# Minibinder design against the Campylobacter aminotransferase DegT

A lone tyrosine is the only aromatic residue in this site on DegT, an aminotransferase from Campylobacter. It lies among helices and loops rich in lysine, arginine and amide side chains.

Target sequence: MKEIPFFRPYTDEREYELVKESIDKNANYMVTNLENKIKSYFGVKHAITTNNGTAANHLALCAMDLKRGDKIICSVNAFPSIAQVIRHFDAEPIFVDINEDDFNINPEQLKKVLIEQKHKKLKAAFITHVAGQPADMDAIYALAKEHNIKIIDDASRAMGATYNSKLLGTMNGSYMSCFQVNPQIQNALASTGIILTNNDEMAKRAKLIRSHAIVNDSFDKDGNLGYVYDVIDVGQKYDLNSICAAFSMAQFEKLETLIKKRKEIAAIYTKELEGCPHVTTPILKRDSVFTQYIIKIDKNRDGFARELRDAGINIGLHYIPLHLLSYYKNKYNLRVNDFPVALKVYQQVLSLPIYAALEESEIKYICDTIKSVAKTRV

Starting 70-residue binder: SREEMLERLREKIESMTKEQLARVIVYLGSLSEKQLKTFKNREELMEYLLIAVKNDLFDKKVEKYILNIR

Here is the predicted structure of the unmutated complex.
Amino acid sequence: MKEIPFFRPYTDEREYELVKESIDKNANYMVTNLENKIKSYFGVKHAITTNNGTAANHLALCAMDLKRGDKIICSVNAFPSIAQVIRHFDAEPIFVDINEDDFNINPEQLKKVLIEQKHKKLKAAFITHVAGQPADMDAIYALAKEHNIKIIDDASRAMGATYNSKLLGTMNGSYMSCFQVNPQIQNALASTGIILTNNDEMAKRAKLIRSHAIVNDSFDKDGNLGYVYDVIDVGQKYDLNSICAAFSMAQFEKLETLIKKRKEIAAIYTKELEGCPHVTTPILKRDSVFTQYIIKIDKNRDGFARELRDAGINIGLHYIPLHLLSYYKNKYNLRVNDFPVALKVYQQVLSLPIYAALEESEIKYICDTIKSVAKTRV
Amino acid sequence: SREEMLERLREKIESMTKEQLARVIVYLGSLSEKQLKTFKNREELMEYLLIAVKNDLFDKKVEKYILNIR
Repeated sequence: MKEIPFFRPYTDEREYELVKESIDKNANYMVTNLENKIKSYFGVKHAITTNNGTAANHLALCAMDLKRGDKIICSVNAFPSIAQVIRHFDAEPIFVDINEDDFNINPEQLKKVLIEQKHKKLKAAFITHVAGQPADMDAIYALAKEHNIKIIDDASRAMGATYNSKLLGTMNGSYMSCFQVNPQIQNALASTGIILTNNDEMAKRAKLIRSHAIVNDSFDKDGNLGYVYDVIDVGQKYDLNSICAAFSMAQFEKLETLIKKRKEIAAIYTKELEGCPHVTTPILKRDSVFTQYIIKIDKNRDGFARELRDAGINIGLHYIPLHLLSYYKNKYNLRVNDFPVALKVYQQVLSLPIYAALEESEIKYICDTIKSVAKTRV
Repeated sequence: SREEMLERLREKIESMTKEQLARVIVYLGSLSEKQLKTFKNREELMEYLLIAVKNDLFDKKVEKYILNIR
């Protein structure tokens, strides 16, 4: 039986051309070229690359000088990366429950946490945009203004998504926005993280910290020898290499094409599964770039998932709520019903394969199989 | 009625030992035995399943497993 992978890359000669250029020319300029192209596309002042998406999230917190004991709000419904980078500072993630329909942070629950954490070292909220659908940013920005809190976007799955016709990463209410250039990274050939910001100081700090906090120009202003340097803070080694930058450049050039293809696939899924018993298709409240296509199964989700896997369809799960993961449950004495919406959603969601290289025959097979499995349910 | 079935499931779950509750959760496949060791006590294992009953998440196959558990 033919297997359908959860992800397959979509490439052409352009990736090969740029990687070959990087090799042939020792192209240390490729990172700068990628950053400039991203700045131009978004119309933002600063784009700072990193060697992976988690590094971008960590670097954003480094730039804002997060301290031991500081608190960062984040969604309970996310991959662990945000909570993990907060913990690297001995800072505390403060989890917030979600909406049942779009799986993004619930503004009413966010408001409760903002009130509870008043005067308790709360520095920012890290907002995850699940599956490529933006969160309710009007409500979130209003709360952030009212409570004087910084907003950082976790847009790793949402590059190219728009909110009220503005690209995520360009909106004034966000202090920094973190992306991945290849948002479907489960089998990614190159990992590239990005921070977008219009804040000059945050960009300066991120660039400094990204490479060991080294400064070269402070000693050689008028007689540059090129090798004198100093270290002025504790930094990281998050520099993106030219090979990954070249691959990511080619993928970024295709960004709109990749989004268009995923939206077409999502439209087919939604049309084919309309009226399918036991299955709920995504509820779109805002523009989604569909880096994930998340359905809900009404009952016995795992039984449904097994039948799809037995039919050769590789599926995803987005996400196991963070309060159920052993480290966070134990450290914060979290209980299963502390986040009841995320708990319910977790037990219903399945992610279908969605990527530009998915073939029409594979889409038909997935849809026919889902309908067949659903038809046998009681 | 569906309400009667949900009440039967609730009563059965409330009568289960810690070991029986854990076996049901593992049968569902949504959490591993290792993750269940982070649950504080029988009450928390029971709460996990009672929330699933409240949310009406069990099909007939799961219901049969619960009602017939030894």

All structures and binding outcomes here come from computational prediction, not from measurement. Each design makes two substitutions in the parent sequence, meaning the best binder so far, so neither change can be judged alone.

## 1. Positions 28 and 44

One would expect L to F at position 28 with E to D at position 44 to give tighter binding than the starting sequence. The old leucine only grazes the target's D302, whereas F28 packs against its Q347. The shorter acid at 44 keeps the salt bridge to target K329 and the hydrogen bond to the V336 backbone, and adds a salt bridge to R335. Either gain could contribute, and both substitutions carry forward.

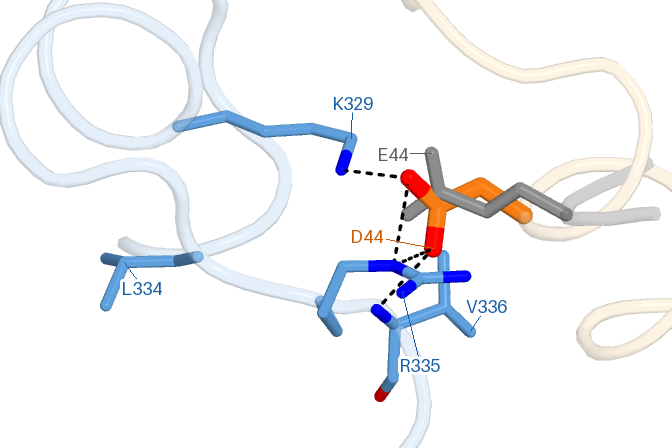
E to D at position 44 near target K329, L334, R335 and V336, with the old side chain gray, the new one orange and target residues blue. In every panel, a dashed line is a polar contact in that particular model; the description keeps to bonds found in a majority of the models.

## 2. Positions 57 and 58

If L to W at position 57 and F to W at position 58 are applied, predicted binding drops sharply. Binder L57 sits in a loop, packed against target Q347 and Q348. Tryptophan keeps the backbone hydrogen bond to target N300 but trades Q348 for L343 and K344, while position 58 skims K299 with either ring. Binder D44 also loses its hold on V336, suggesting that the extra bulk shifts the fit.

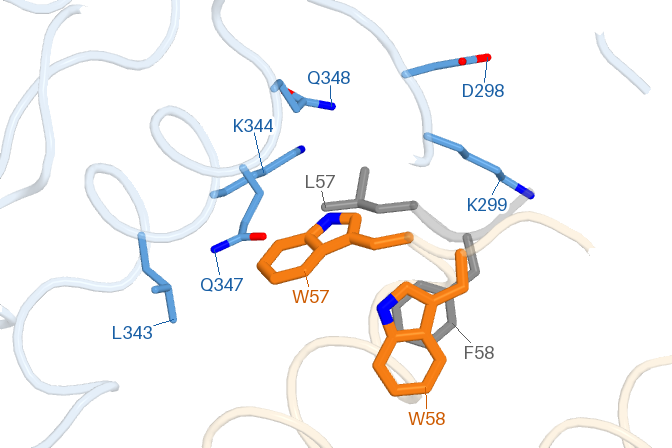
Tryptophan substitutions at positions 57 and 58, with target K299, L343, K344, Q347 and Q348.

## 3. Positions 26 and 28

Per the model, V to I at position 26 with F to L at position 28 probably impairs recognition of the target. Neither residue at 26 makes a lasting contact. L28 forms a backbone hydrogen bond to target R306 but gives up the ring's packing on Q347, the more visible candidate for the decline.

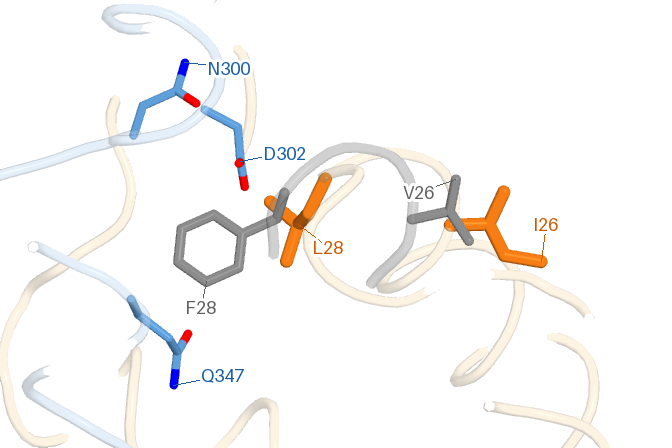
V to I at position 26 and F to L at position 28, with target N300, D302 and Q347.

## 4. Positions 34 and 52

The binder bearing K to F at position 34 and A to M at position 52 performs like the parent sequence in the prediction. F34 merely brushes target S326, which the lysine does not reach. M52 packs on Q347 where alanine hardly meets it, but binder F28 loses that same contact, so the exchange may cancel out. Neither substitution is kept.

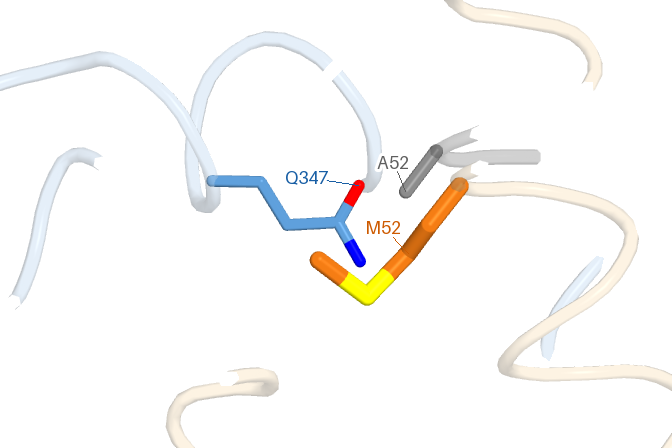
A to M at position 52, with target Q347.

## 5. Positions 32 and 40

With S to N at position 32 and K to Y at position 40, one would expect tighter binding than the parent sequence gives. Position 32 has no stable contact before or after. In the binder loop at 40, lysine only grazes target N330 and N333, while tyrosine packs on K329 and V336 and hydrogen bonds to the L324 backbone. Its ring and hydroxyl plausibly suit this partly greasy patch, and a positive charge near K329 disappears. Both substitutions join the parent sequence.

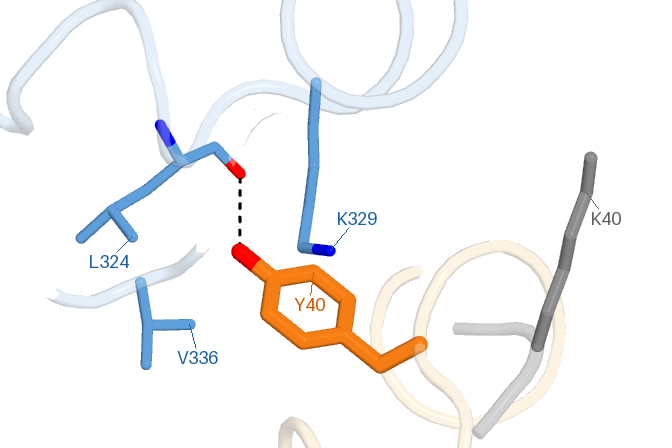
K to Y at position 40, with the old binder laid onto the new pose beside target L324, K329 and V336.

## 6. Positions 39 and 59

If F to M at position 39 and D to A at position 59 are introduced, computed binding falls steeply. Methionine packs on target S326 just as phenylalanine does. A59 still rests on target N300 but loses the aspartate's hydrogen bond to it and the salt bridge to R377, making the missing carboxylate the likelier cause.

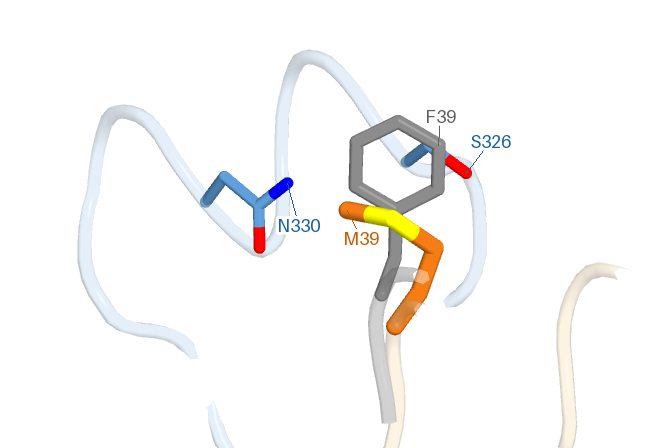
F to M at position 39, with target S326 and N330.

## 7. Positions 29 and 40

According to the model, G to N at position 29 with Y to L at position 40 probably impairs recognition severely. N29 packs on target Q347 where glycine only skirts D302 and R306, but neighboring binder S30 loses its contacts with Y346, the site's tyrosine. L40 retains target K329 yet loses V336 and the bond to the L324 backbone. Either disturbance could matter.

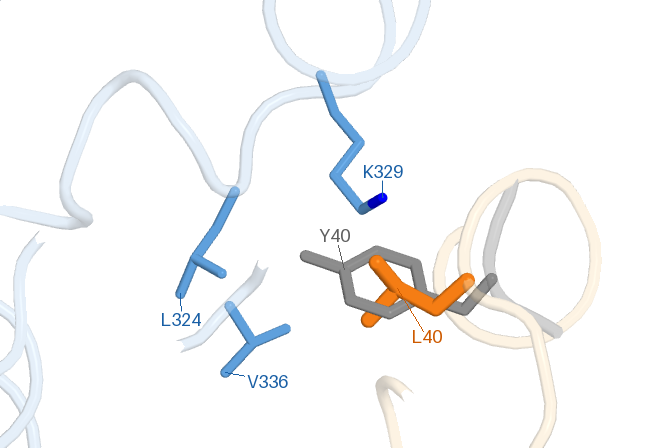
Y to L at position 40, with target L324, K329 and V336.

## 8. Positions 47 and 62

The binder bearing E to N at position 47 and V to L at position 62 is predicted to underperform the parent sequence by a wide margin. E47, on the binder's fourth helix, forms a salt bridge with target R335 and packs on V336. The shorter, neutral asparagine does neither. Both residues at 62 pack on target N300, so suspicion falls mainly on the lost acid.

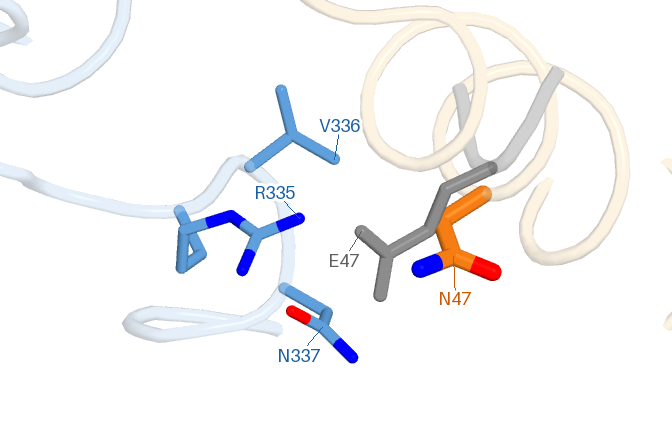
E to N at position 47, with target R335, V336 and N337.

## 9. Positions 44 and 61

One would expect the variant with D to T at position 44 and K to L at position 61 to bind more weakly than the parent sequence. Threonine cannot replace the aspartate's salt bridge to target K329 and makes only glancing contact there. Position 61 remains marginal, near target N300. The pattern suggests that K329 favors an acidic partner.

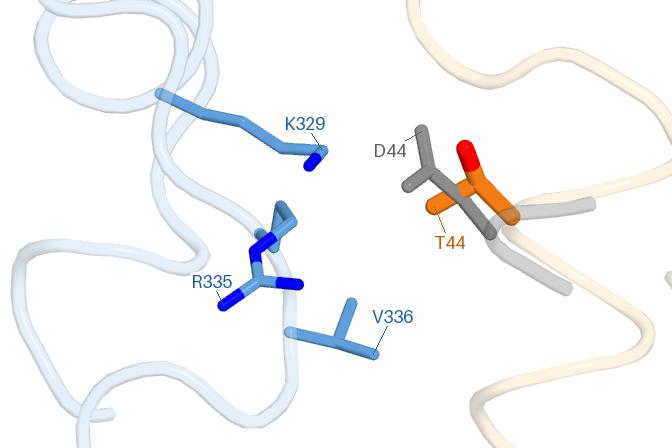
D to T at position 44, with target K329, R335 and V336.

## 10. Positions 28 and 51

If F to Y at position 28 and I to S at position 51 are applied, predicted binding goes up. In this parent sequence F28 only brushes target Q347, whereas Y28 hydrogen bonds to it. Serine at 51 gives up isoleucine's packing on target N337 but keeps L343, and binder S30 gains a hydrogen bond to D302. The added polar contacts may outweigh the lost packing. Both substitutions carry forward.

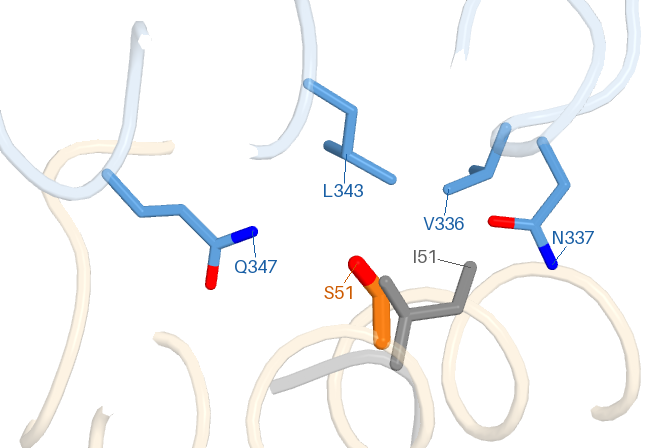
I to S at position 51, with target V336, N337, L343 and Q347.

## 11. Positions 28 and 44

Per the model, Y to L at position 28 with D to E at position 44, restoring two starting residues, probably weakens recognition. Leucine loses the hydrogen bond to target Q347. E44 keeps the K329 salt bridge and adds one to R335, so the contacts point more toward position 28, consistent with design 3.

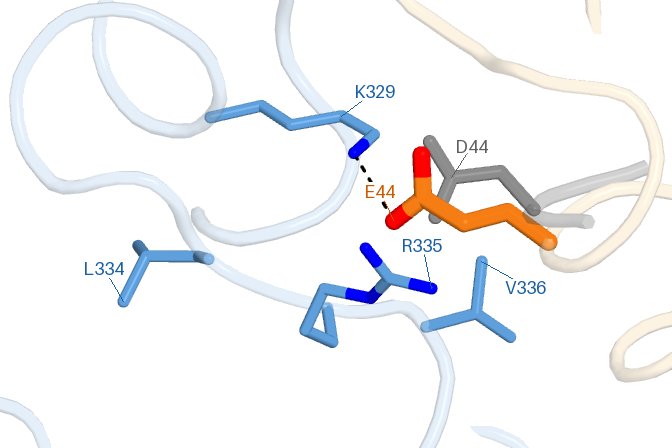
D to E at position 44, with target K329, L334, R335 and V336.

## 12. Positions 40 and 52

The binder bearing Y to F at position 40 and A to L at position 52 falls far short of the parent sequence in predicted binding. Without the hydroxyl, F40 loses the bond to the target's L324 backbone and also leaves V336, keeping only K329. L52 gains packing on target Q347, while binder Y28 loses its hydrogen bond there. As in design 4, a larger residue at 52 may compete with position 28.

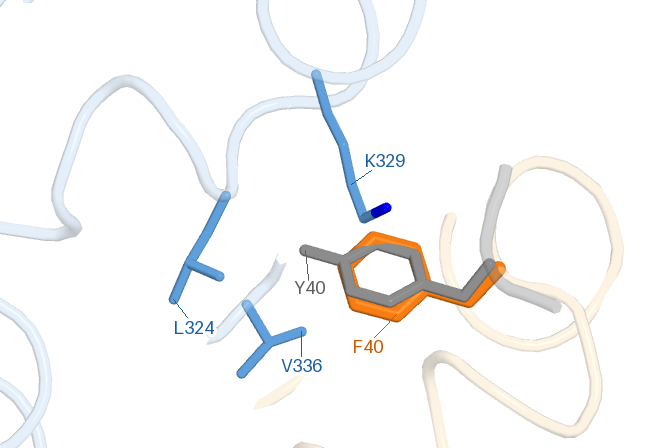
Y to F at position 40, with target L324, K329 and V336.

## 13. Positions 55 and 57

For N to D at position 55 with L to D at position 57, one would expect much weaker binding. In the parent sequence, N55 packs on target K344 and L57 on Q347 and Q348. The variant cannot be placed reliably on the target, so its contacts are unknown. Burying a charge in leucine's place could be costly, as could crowding acids around binder D56 and D59.

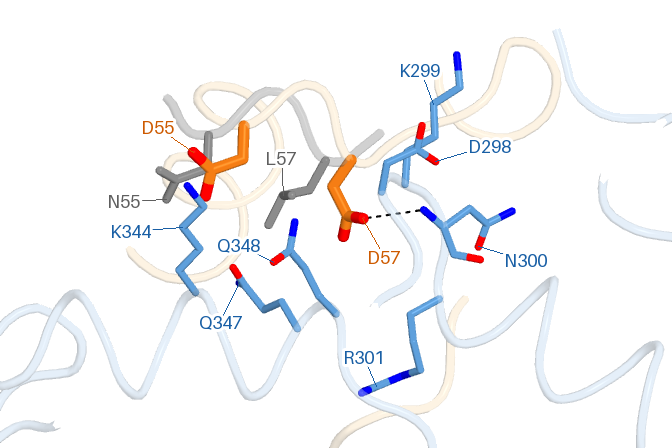
Aspartate substitutions at positions 55 and 57, with target K299, N300, K344, Q347 and Q348.

## 14. Positions 31 and 58

If L to T at position 31 and F to L at position 58 are made, modelled binding goes down. Position 31 loses a faint contact with target Y346, and 58 grazes K299 as before. These contacts explain little, though elsewhere binder Q35 loses its bond to the L324 backbone and Y40 slips off V336.

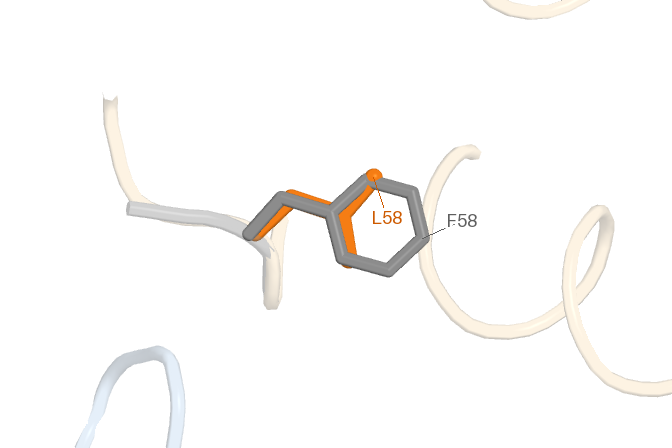
F to L at position 58, with no target residue close enough to be drawn.

## The best design

Design 10 is the best overall, with a confidently modelled interface and far better predicted binding than the start. It carries Y28, N32, Y40, D44 and S51.

Final sequence: SREEMLERLREKIESMTKEQLARVIVYYGSLNEKQLKTFYNREDLMEYLLSAVKNDLFDKKVEKYILNIR

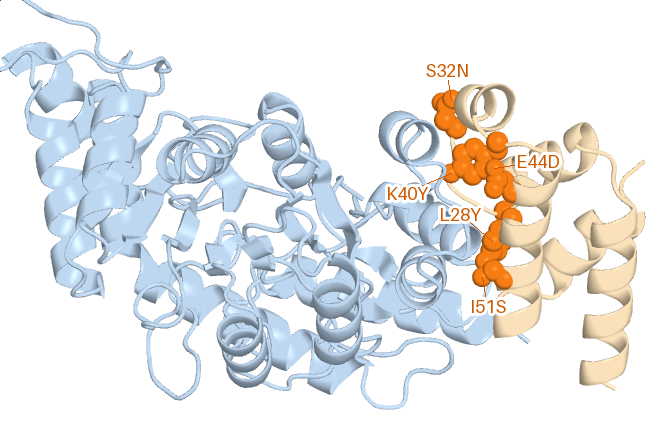
The final complex, with the target pale blue, the binder pale orange and side chains that differ from the start as orange spheres.

## What this target wants

The predictions favor tyrosine at two binder positions: 28, to hydrogen bond with target Q347, and 40, to bond with the L324 backbone while packing on K329 and V336. They favor acids facing the target's basic residues, notably D44 at K329 and D59 at R377, with D56 at K299 present throughout. E47 also appears worth keeping, although its R335 salt bridge is absent from the final model. Leucine suits position 57, against Q347 and Q348, and a small serine suffices at 51.

With the caveat that every substitution is paired, the predictions disfavor neutralizing the acids at 44, 47 or 59, placing leucine at 28, removing the hydroxyl at 40, and putting tryptophan or aspartate at 57. Enlarging position 52 brings no predicted gain.